Student: What is the target, and where does the binder sit?

Tutor: It is a protein annotated as containing an alkaline proteinase inhibitor/outer membrane lipoprotein Omp19 domain. The site spans a largely hydrophobic helix near its N-terminus, the segment after it, and a strand surface with neighbouring loops.

Student: Here is the target sequence: MIHNGCTYRTIAWLLVTFMMFFGDLAMASSLKLADPSQLAGKWQATLIANGGSPESQASTVCTLVLHANQTLGEGAECLSAWLGEQTTGWFTEPDGLAITGPEGSKVLFFSQHRDGFYQSTLKSGLIITLQR

And the starting 74-residue minibinder: DDYEKYYYYFDLGGFFYIKKIYINAIKDKNGRIKLKIILEFSKEDKKEGRKIAKEIAEELRKYFDEVEVMPVFN

Co-folded model of the target and the binder:
Amino acid sequence: MIHNGCTYRTIAWLLVTFMMFFGDLAMASSLKLADPSQLAGKWQATLIANGGSPESQASTVCTLVLHANQTLGEGAECLSAWLGEQTTGWFTEPDGLAITGPEGSKVLFFSQHRDGFYQSTLKSGLIITLQR
Amino acid sequence: DDYEKYYYYFDLGGFFYIKKIYINAIKDKNGRIKLKIILEFSKEDKKEGRKIAKEIAEELRKYFDEVEVMPVFN
């Protein structure tokens, strides 16, 4: 008999109860996420070297496609090459969006700076922007 | 669109391994509900996280027409 199943059932029960009341939940801990379908589409991803602006120096540009089903399309291999890690998916967070790799690893976070403009600073000091 | 879409976020702070929950729910014109849920776990909890995600998906499928629960690790 699976003894830990009681705890998992409790969590699932709480989620079911919450979800049966969609659209009117006033729980103080919840925050709205951006609609993934509004972020889906083609983005210009730019890798900026040496802390410059995109216009001032060697930068590399790729078209990155975010699919509404939260997978990456065109440009995923380009982003993977910049990061040195595989990238396969994405999801929204309240303050930006996250890139995931295979098996669910969260590999990069982009902060939203304005509508249609996201930015991440890598440990190396290089900057990646998503813009459209 | 003929669909209603709902998006919720909860920060659980690691309660029962779960750090964060991201919920995307789509209600179609027939009232059928499709769920995509992302559960964030620590990188150290991959085995537990996959098990929890599976158990939650199985329980939710009793009540909703399509359920996908995906663990992510950070």
């Amino acid at each position: 008999m699976i003894h830990n199943g009681c705890t998992y059932r409790t969590i699932a029960w709480l989620l079911v109860t919450f979800m049966m009341f969609f659209g009117d939940l006033a729980m103080a801990s919840s925050l709205k996420l951006a609609d993934p379908s509004q972020l889906a589409g083609k983005w210009q991803a730019t890798l900026i070297a040496n802390g410059g602006s995109p216009e001032s120096q060697a930068s590399t540009v790729c078209t990155l496609v975010l699919h509404a089903n939260q997978t990456l399309g065109e440009g995923a291999e380009c982003l993977s090459a910049w990061l040195g890690e595989q990238t396969t998916g994405w999801f929204t967070e309240p303050d930006g969006l996250a890139i995931t790799g295979p098996e669910g690893s969260k590999v990069l976070f982009f902060s939203q700076h304005r509508d249609g403009f996201y930015q991440s600073t890598l440990k190396s000091g290089l900057i990646i922007t998503l813009q459209r | 669109d003929d669909y209603e879409k709902y998006y919720y976020y909860f920060d659980l702070g690691g309660f029962f391994y779960i750090k964060k929950i991201y919920i995307n729910a789509i209600k179609d014109k027939n009232g059928r509900i499709k769920l995509k849920i992302i559960l964030e776990f620590s990188k150290e909890d991959k085995k537990e996280g996959r098990k929890i995600a599976k158990e939650i998906a199985e329980e939710l499928r009793k009540y909703f027409d399509e359920v996908e629960v995906m663990p992510v690790f950070n």

How should I read the results?

Tutor: All structures and binding changes here are computed, not measured. Each variant is compared with the reference, the best design so far. Substitutions always refer to the binder.

Student: What does V72S/F73W do?

Tutor: It is predicted to weaken binding. Originally, binder Val72 rests against target Phe91, and binder Phe73 makes backbone hydrogen bonds with target Gly104 and Lys106. The variant cannot be placed reliably, so its contacts are unknown.

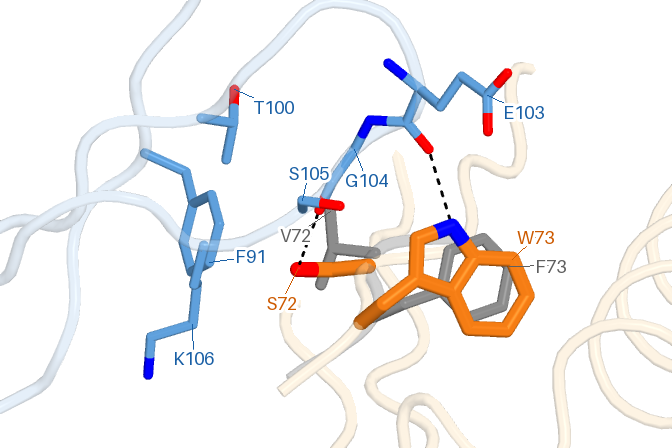
V72S/F73W near target Phe91, Gly104 and Lys106, with old side chains gray, new ones orange and target residues blue. Throughout, dashed lines are the polar contacts of just the one model drawn; a bond that most other predictions lack is treated as absent in the text.

Student: And I37V/M70R?

Tutor: Predicted binding is stronger, making this the reference. Val37 gives up isoleucine's contact with target Met19. Arg70, where methionine had no stable partner, hydrogen-bonds to target Thr100 and the Trp90 backbone. Its long, polar side chain plausibly helps, though the substitutions are not separated.

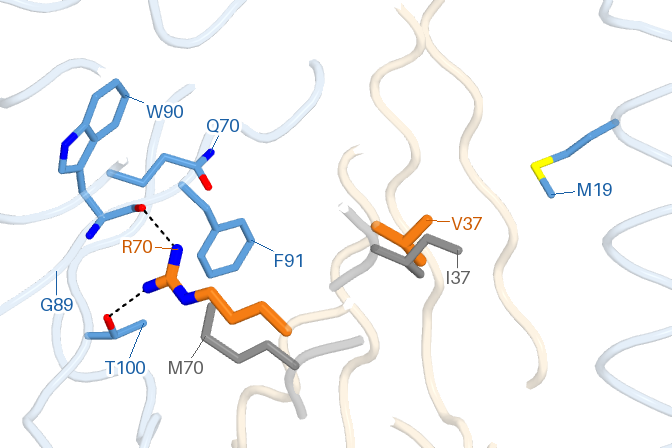
I37V/M70R with target Met19, Trp90 and Thr100.

Student: What about K5Y/F16G?

Tutor: Computed binding is essentially unchanged, so the reference stays. Tyr5 still touches target Asp35 but lacks lysine's salt bridge, and Gly16 loses the ring's contacts with target Cys6, Thr7 and Ile11. Binder Tyr17 picks up target Tyr8, perhaps compensating.

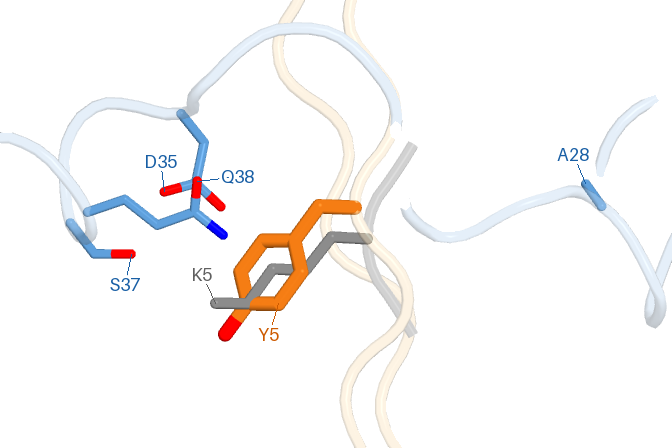
K5Y beside target Asp35 and Ser37.

Student: How does Y9F/F64I fare?

Tutor: Predicted affinity increases, and both substitutions carry forward. Phe9 meets target Pro94 as tyrosine did, while Ile64 only grazes target Val16 and Met19, where phenylalanine lay against Met19. Binder Lys5 gains a hydrogen bond to target Ser37, but the contacts offer no clear explanation.

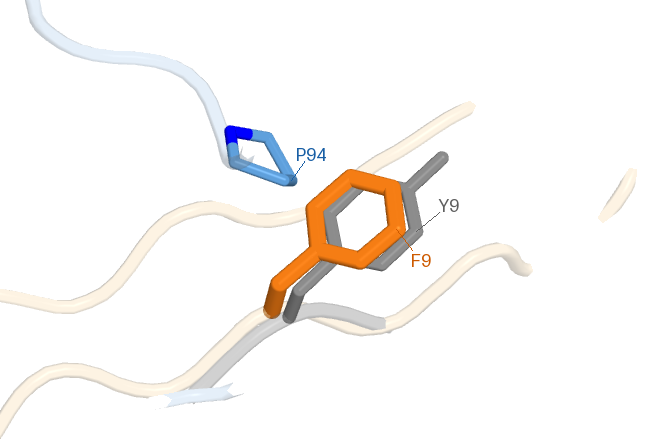
Y9F next to target Pro94.

Student: And R50K?

Tutor: Predicted binding holds steady, so Arg50 stays. Both side chains form a salt bridge with target Glu103, suggesting either positive group serves.

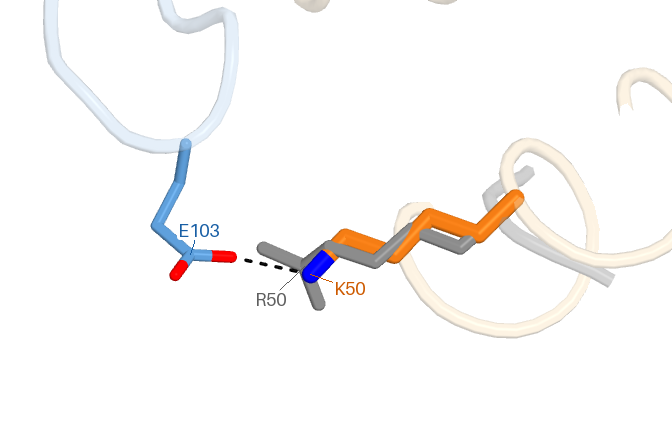
R50K facing target Glu103.

Student: What happens with Y22Q/R70L?

Tutor: It is expected to hurt greatly. Gln22 trades the ring's contacts with target Phe91 and Glu93 for Leu33 and a hydrogen bond to the Thr92 backbone. Leu70 cannot supply arginine's hydrogen bonds. Either loss could be responsible.

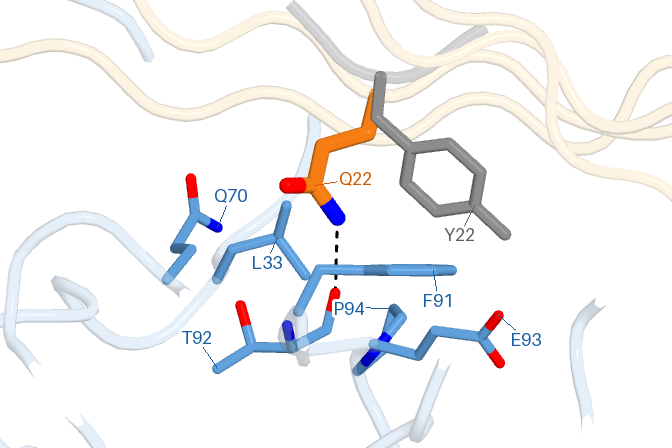
Y22Q among target Leu33, Phe91, Thr92 and Glu93.

Student: What about E59W/N74W?

Tutor: Computed binding goes down sharply. Trp59 meets target Trp13, abandoning glutamate's salt bridge with target Arg9. Trp74 keeps target Lys106 and adds Val107. The binder also shifts, perhaps to accommodate the large rings.

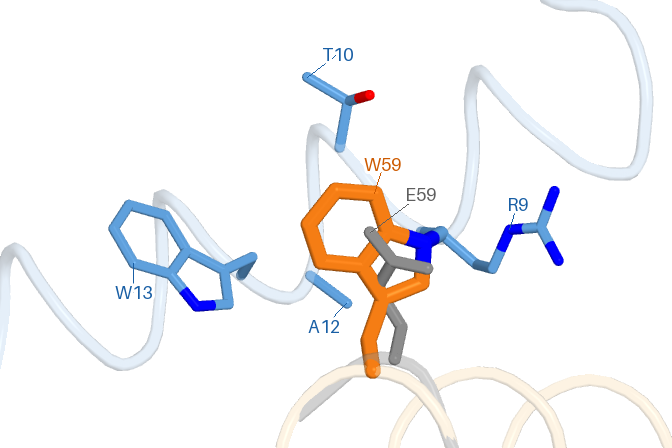
E59W near target Arg9, Ala12 and Trp13.

Student: And K5A/R70H?

Tutor: Predicted binding is much weaker. Ala5 loses lysine's bonds to target Asp35 and Ser37, and His70 loses arginine's to target Trp90 and Thr100. Both replacements may be too short to reach.

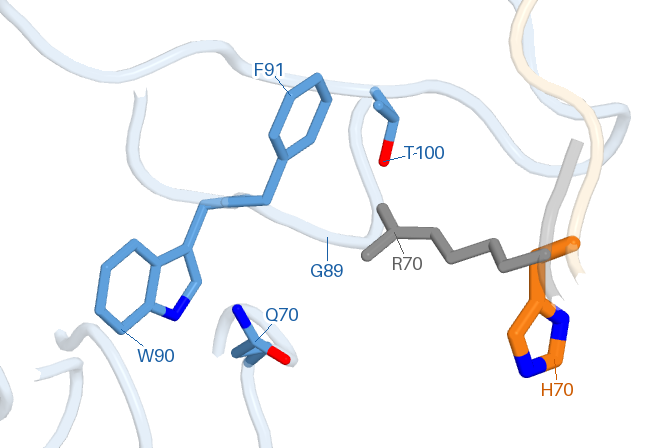
R70H near target Trp90 and Thr100.

Student: How about I64V/F73V?

Tutor: Predicted affinity decreases substantially. Val64 loses even isoleucine's light touch on the target helix. Val73 keeps the backbone hydrogen bonds but lies against target Ser105 instead of Gly104, so those bonds alone seem insufficient.

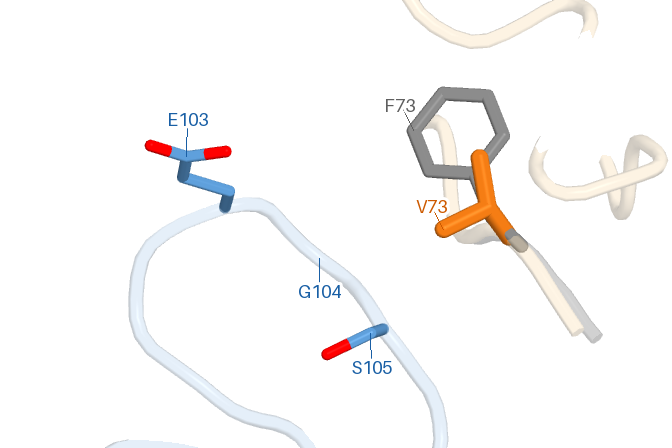
F73V beside target Gly104 and Ser105.

Student: What does K36L/F73L do?

Tutor: It is predicted to weaken binding markedly. Leu36 loses lysine's hydrogen bonds to target Gln70 and the Asn69 backbone. Leu73 preserves phenylalanine's main contacts, yet binder Lys46 and Arg50 let go of target Ser105 and Glu103. The damage could start at either position.

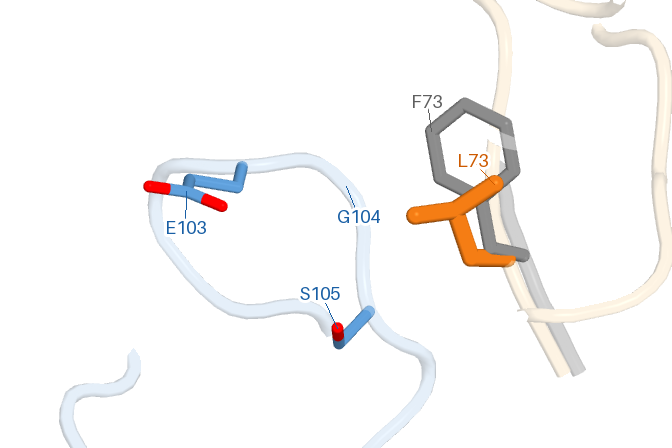
F73L beside target Glu103, Gly104 and Ser105.

Student: And Y7N?

Tutor: Computed binding goes up, giving a new reference. Tyr7 simply leaned on target Leu33; Asn7 also touches target Asp35 and forms a backbone-to-backbone hydrogen bond with Leu33. The smaller side chain probably lets the main chains pair.

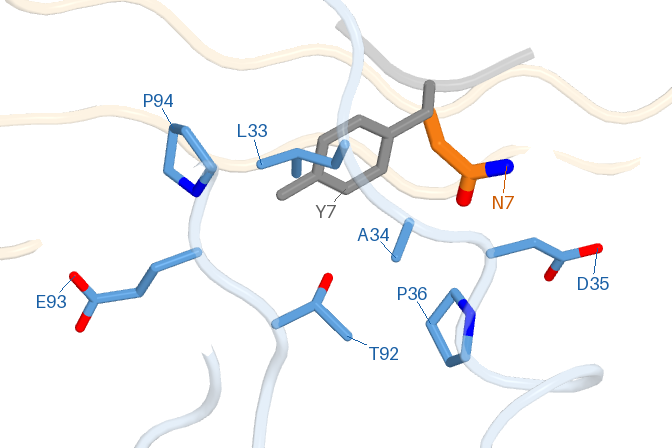
Y7N alongside target Leu33 and Asp35.

Student: What about N7Y/K51E?

Tutor: This is expected to hurt. Tyr7 hydrogen-bonds to target Asp35 and reaches Pro36, but the backbone bond to target Leu33 disappears. Position 51 has no lasting contact either way, and Y7N alone was favorable, so the tyrosine is the likely cause.

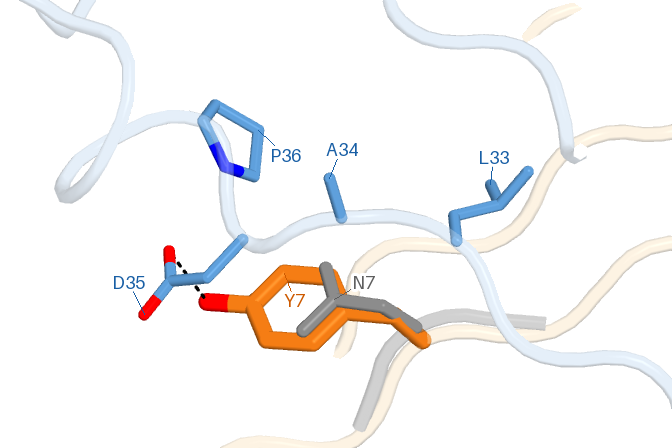
N7Y alongside target Leu33, Asp35 and Pro36.

Student: How does L60F/N74R fare?

Tutor: Predicted affinity decreases steeply. Leu60 lay against target Ala12 and Leu15, whereas Phe60 meets Val16 and Met19. Arg74 gains a salt bridge with target Glu93 but brings positive charge close to its existing neighbour, target Lys106. Bulk, repulsion or both may be responsible.

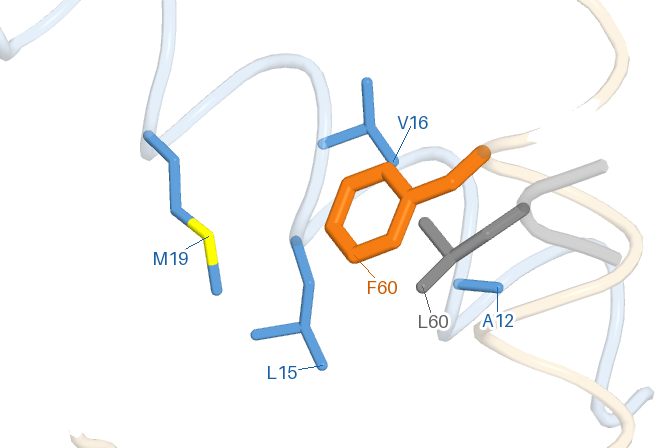
L60F near target Ala12, Leu15, Val16 and Met19.

Student: And F9Y?

Tutor: Predicted binding is about the same, so Phe9 stays. Either residue bonds through its backbone to target Leu31 and touches Leu33 and Pro94. The hydroxyl seems unimportant, hinting that F64I drove the earlier gain, though in a different background.

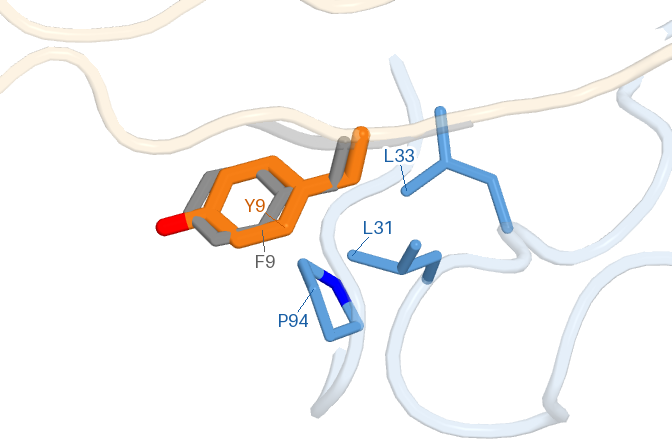
F9Y among target Leu31, Leu33 and Pro94.

Student: What happens with Y8V/Y22W?

Tutor: Computed binding goes down a long way. Val8 keeps target Phe18 but loses Leu31; Trp22 keeps target Phe91 and Glu93 but loses Leu33. The backbone bonds from binder Asn7 and Phe9 vanish too, suggesting that one or both tyrosines support that pairing.

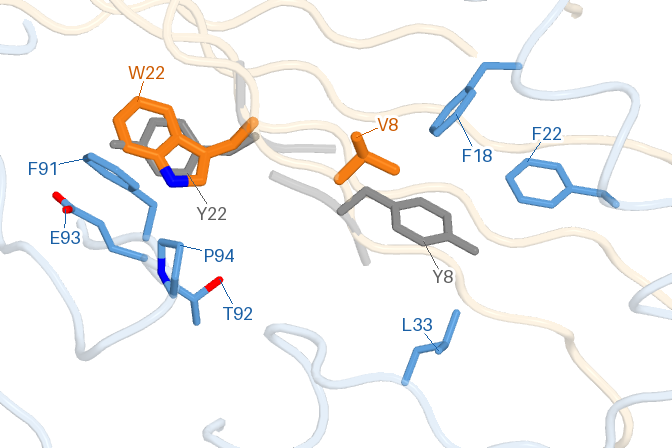
Y8V/Y22W with target Phe18, Leu33, Phe91 and Glu93.

Student: How about F9Y/K51E?

Tutor: There is no appreciable predicted change, and neither is kept. Tyr9 again matches phenylalanine's contacts, and Glu51, like lysine, finds no stable partner. Position 51 appears to tolerate either charge.

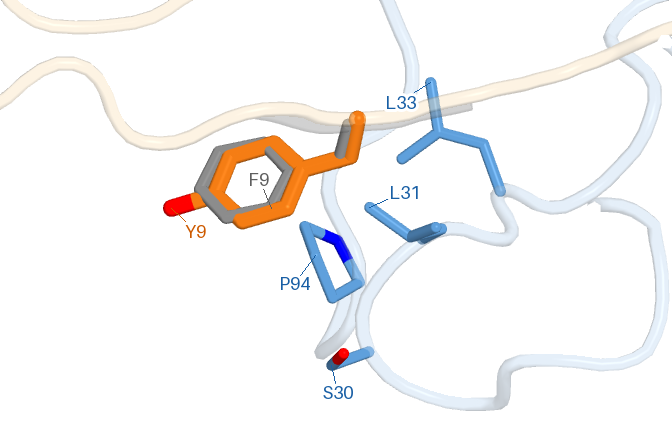
F9Y near target Leu31, Leu33 and Pro94.

Student: And K5M?

Tutor: Predicted binding is far weaker. Met5 touches target Asp35 but loses the salt bridge and the hydrogen bond to target Ser37. Binder Asn7 and Phe9 also lose their backbone bonds. Since K5Y/F16G was tolerated earlier, charge alone may not explain this; the disrupted pairing probably contributes.

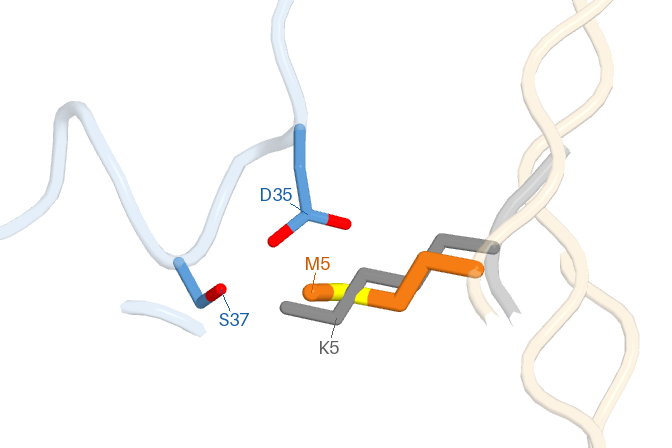
K5M beside target Asp35 and Ser37.

Student: Which design comes out best?

Tutor: The one carrying Y7N/Y9F/I37V/F64I/M70R. Its predicted binding is much stronger than the starting design's, and its interface is modelled with confidence. Its sequence is: DDYEKYNYFFDLGGFFYIKKIYINAIKDKNGRIKLKVILEFSKEDKKEGRKIAKEIAEELRKYIDEVEVRPVFN

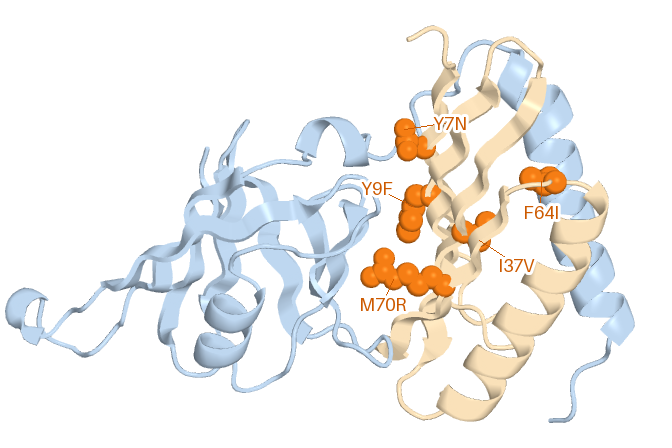
The final complex, with the target pale blue, the binder pale orange and side chains that differ from the start as orange spheres.

Student: So what does this target want from a binder?

Tutor: The predictions favor a first strand that pairs with the backbone of target Leu31 and Leu33: asparagine rather than tyrosine at binder position 7, phenylalanine or tyrosine at 9, and lysine at 5 facing target Asp35 and Ser37. They also favor either positive side chain at 50 for target Glu103.

Other preferences are less certain because they come from paired substitutions. On the binder, these are Arg70 reaching target Trp90 and Thr100, Tyr8 against target Phe18, Tyr22 and Val72 against target Phe91, Lys36 at target Asn69 and Phe73 at target Gly104. Along the target helix, they are binder Glu59 opposite Arg9, with Leu60 and Ile64 nearby.

The predictions argue against methionine at binder position 5 and, more tentatively, against shorter side chains at 70, replacing Phe73, or adding bulk at 59, 60 and 74. A new contact seems to be worth little if backbone pairing or existing polar bonds are lost with it.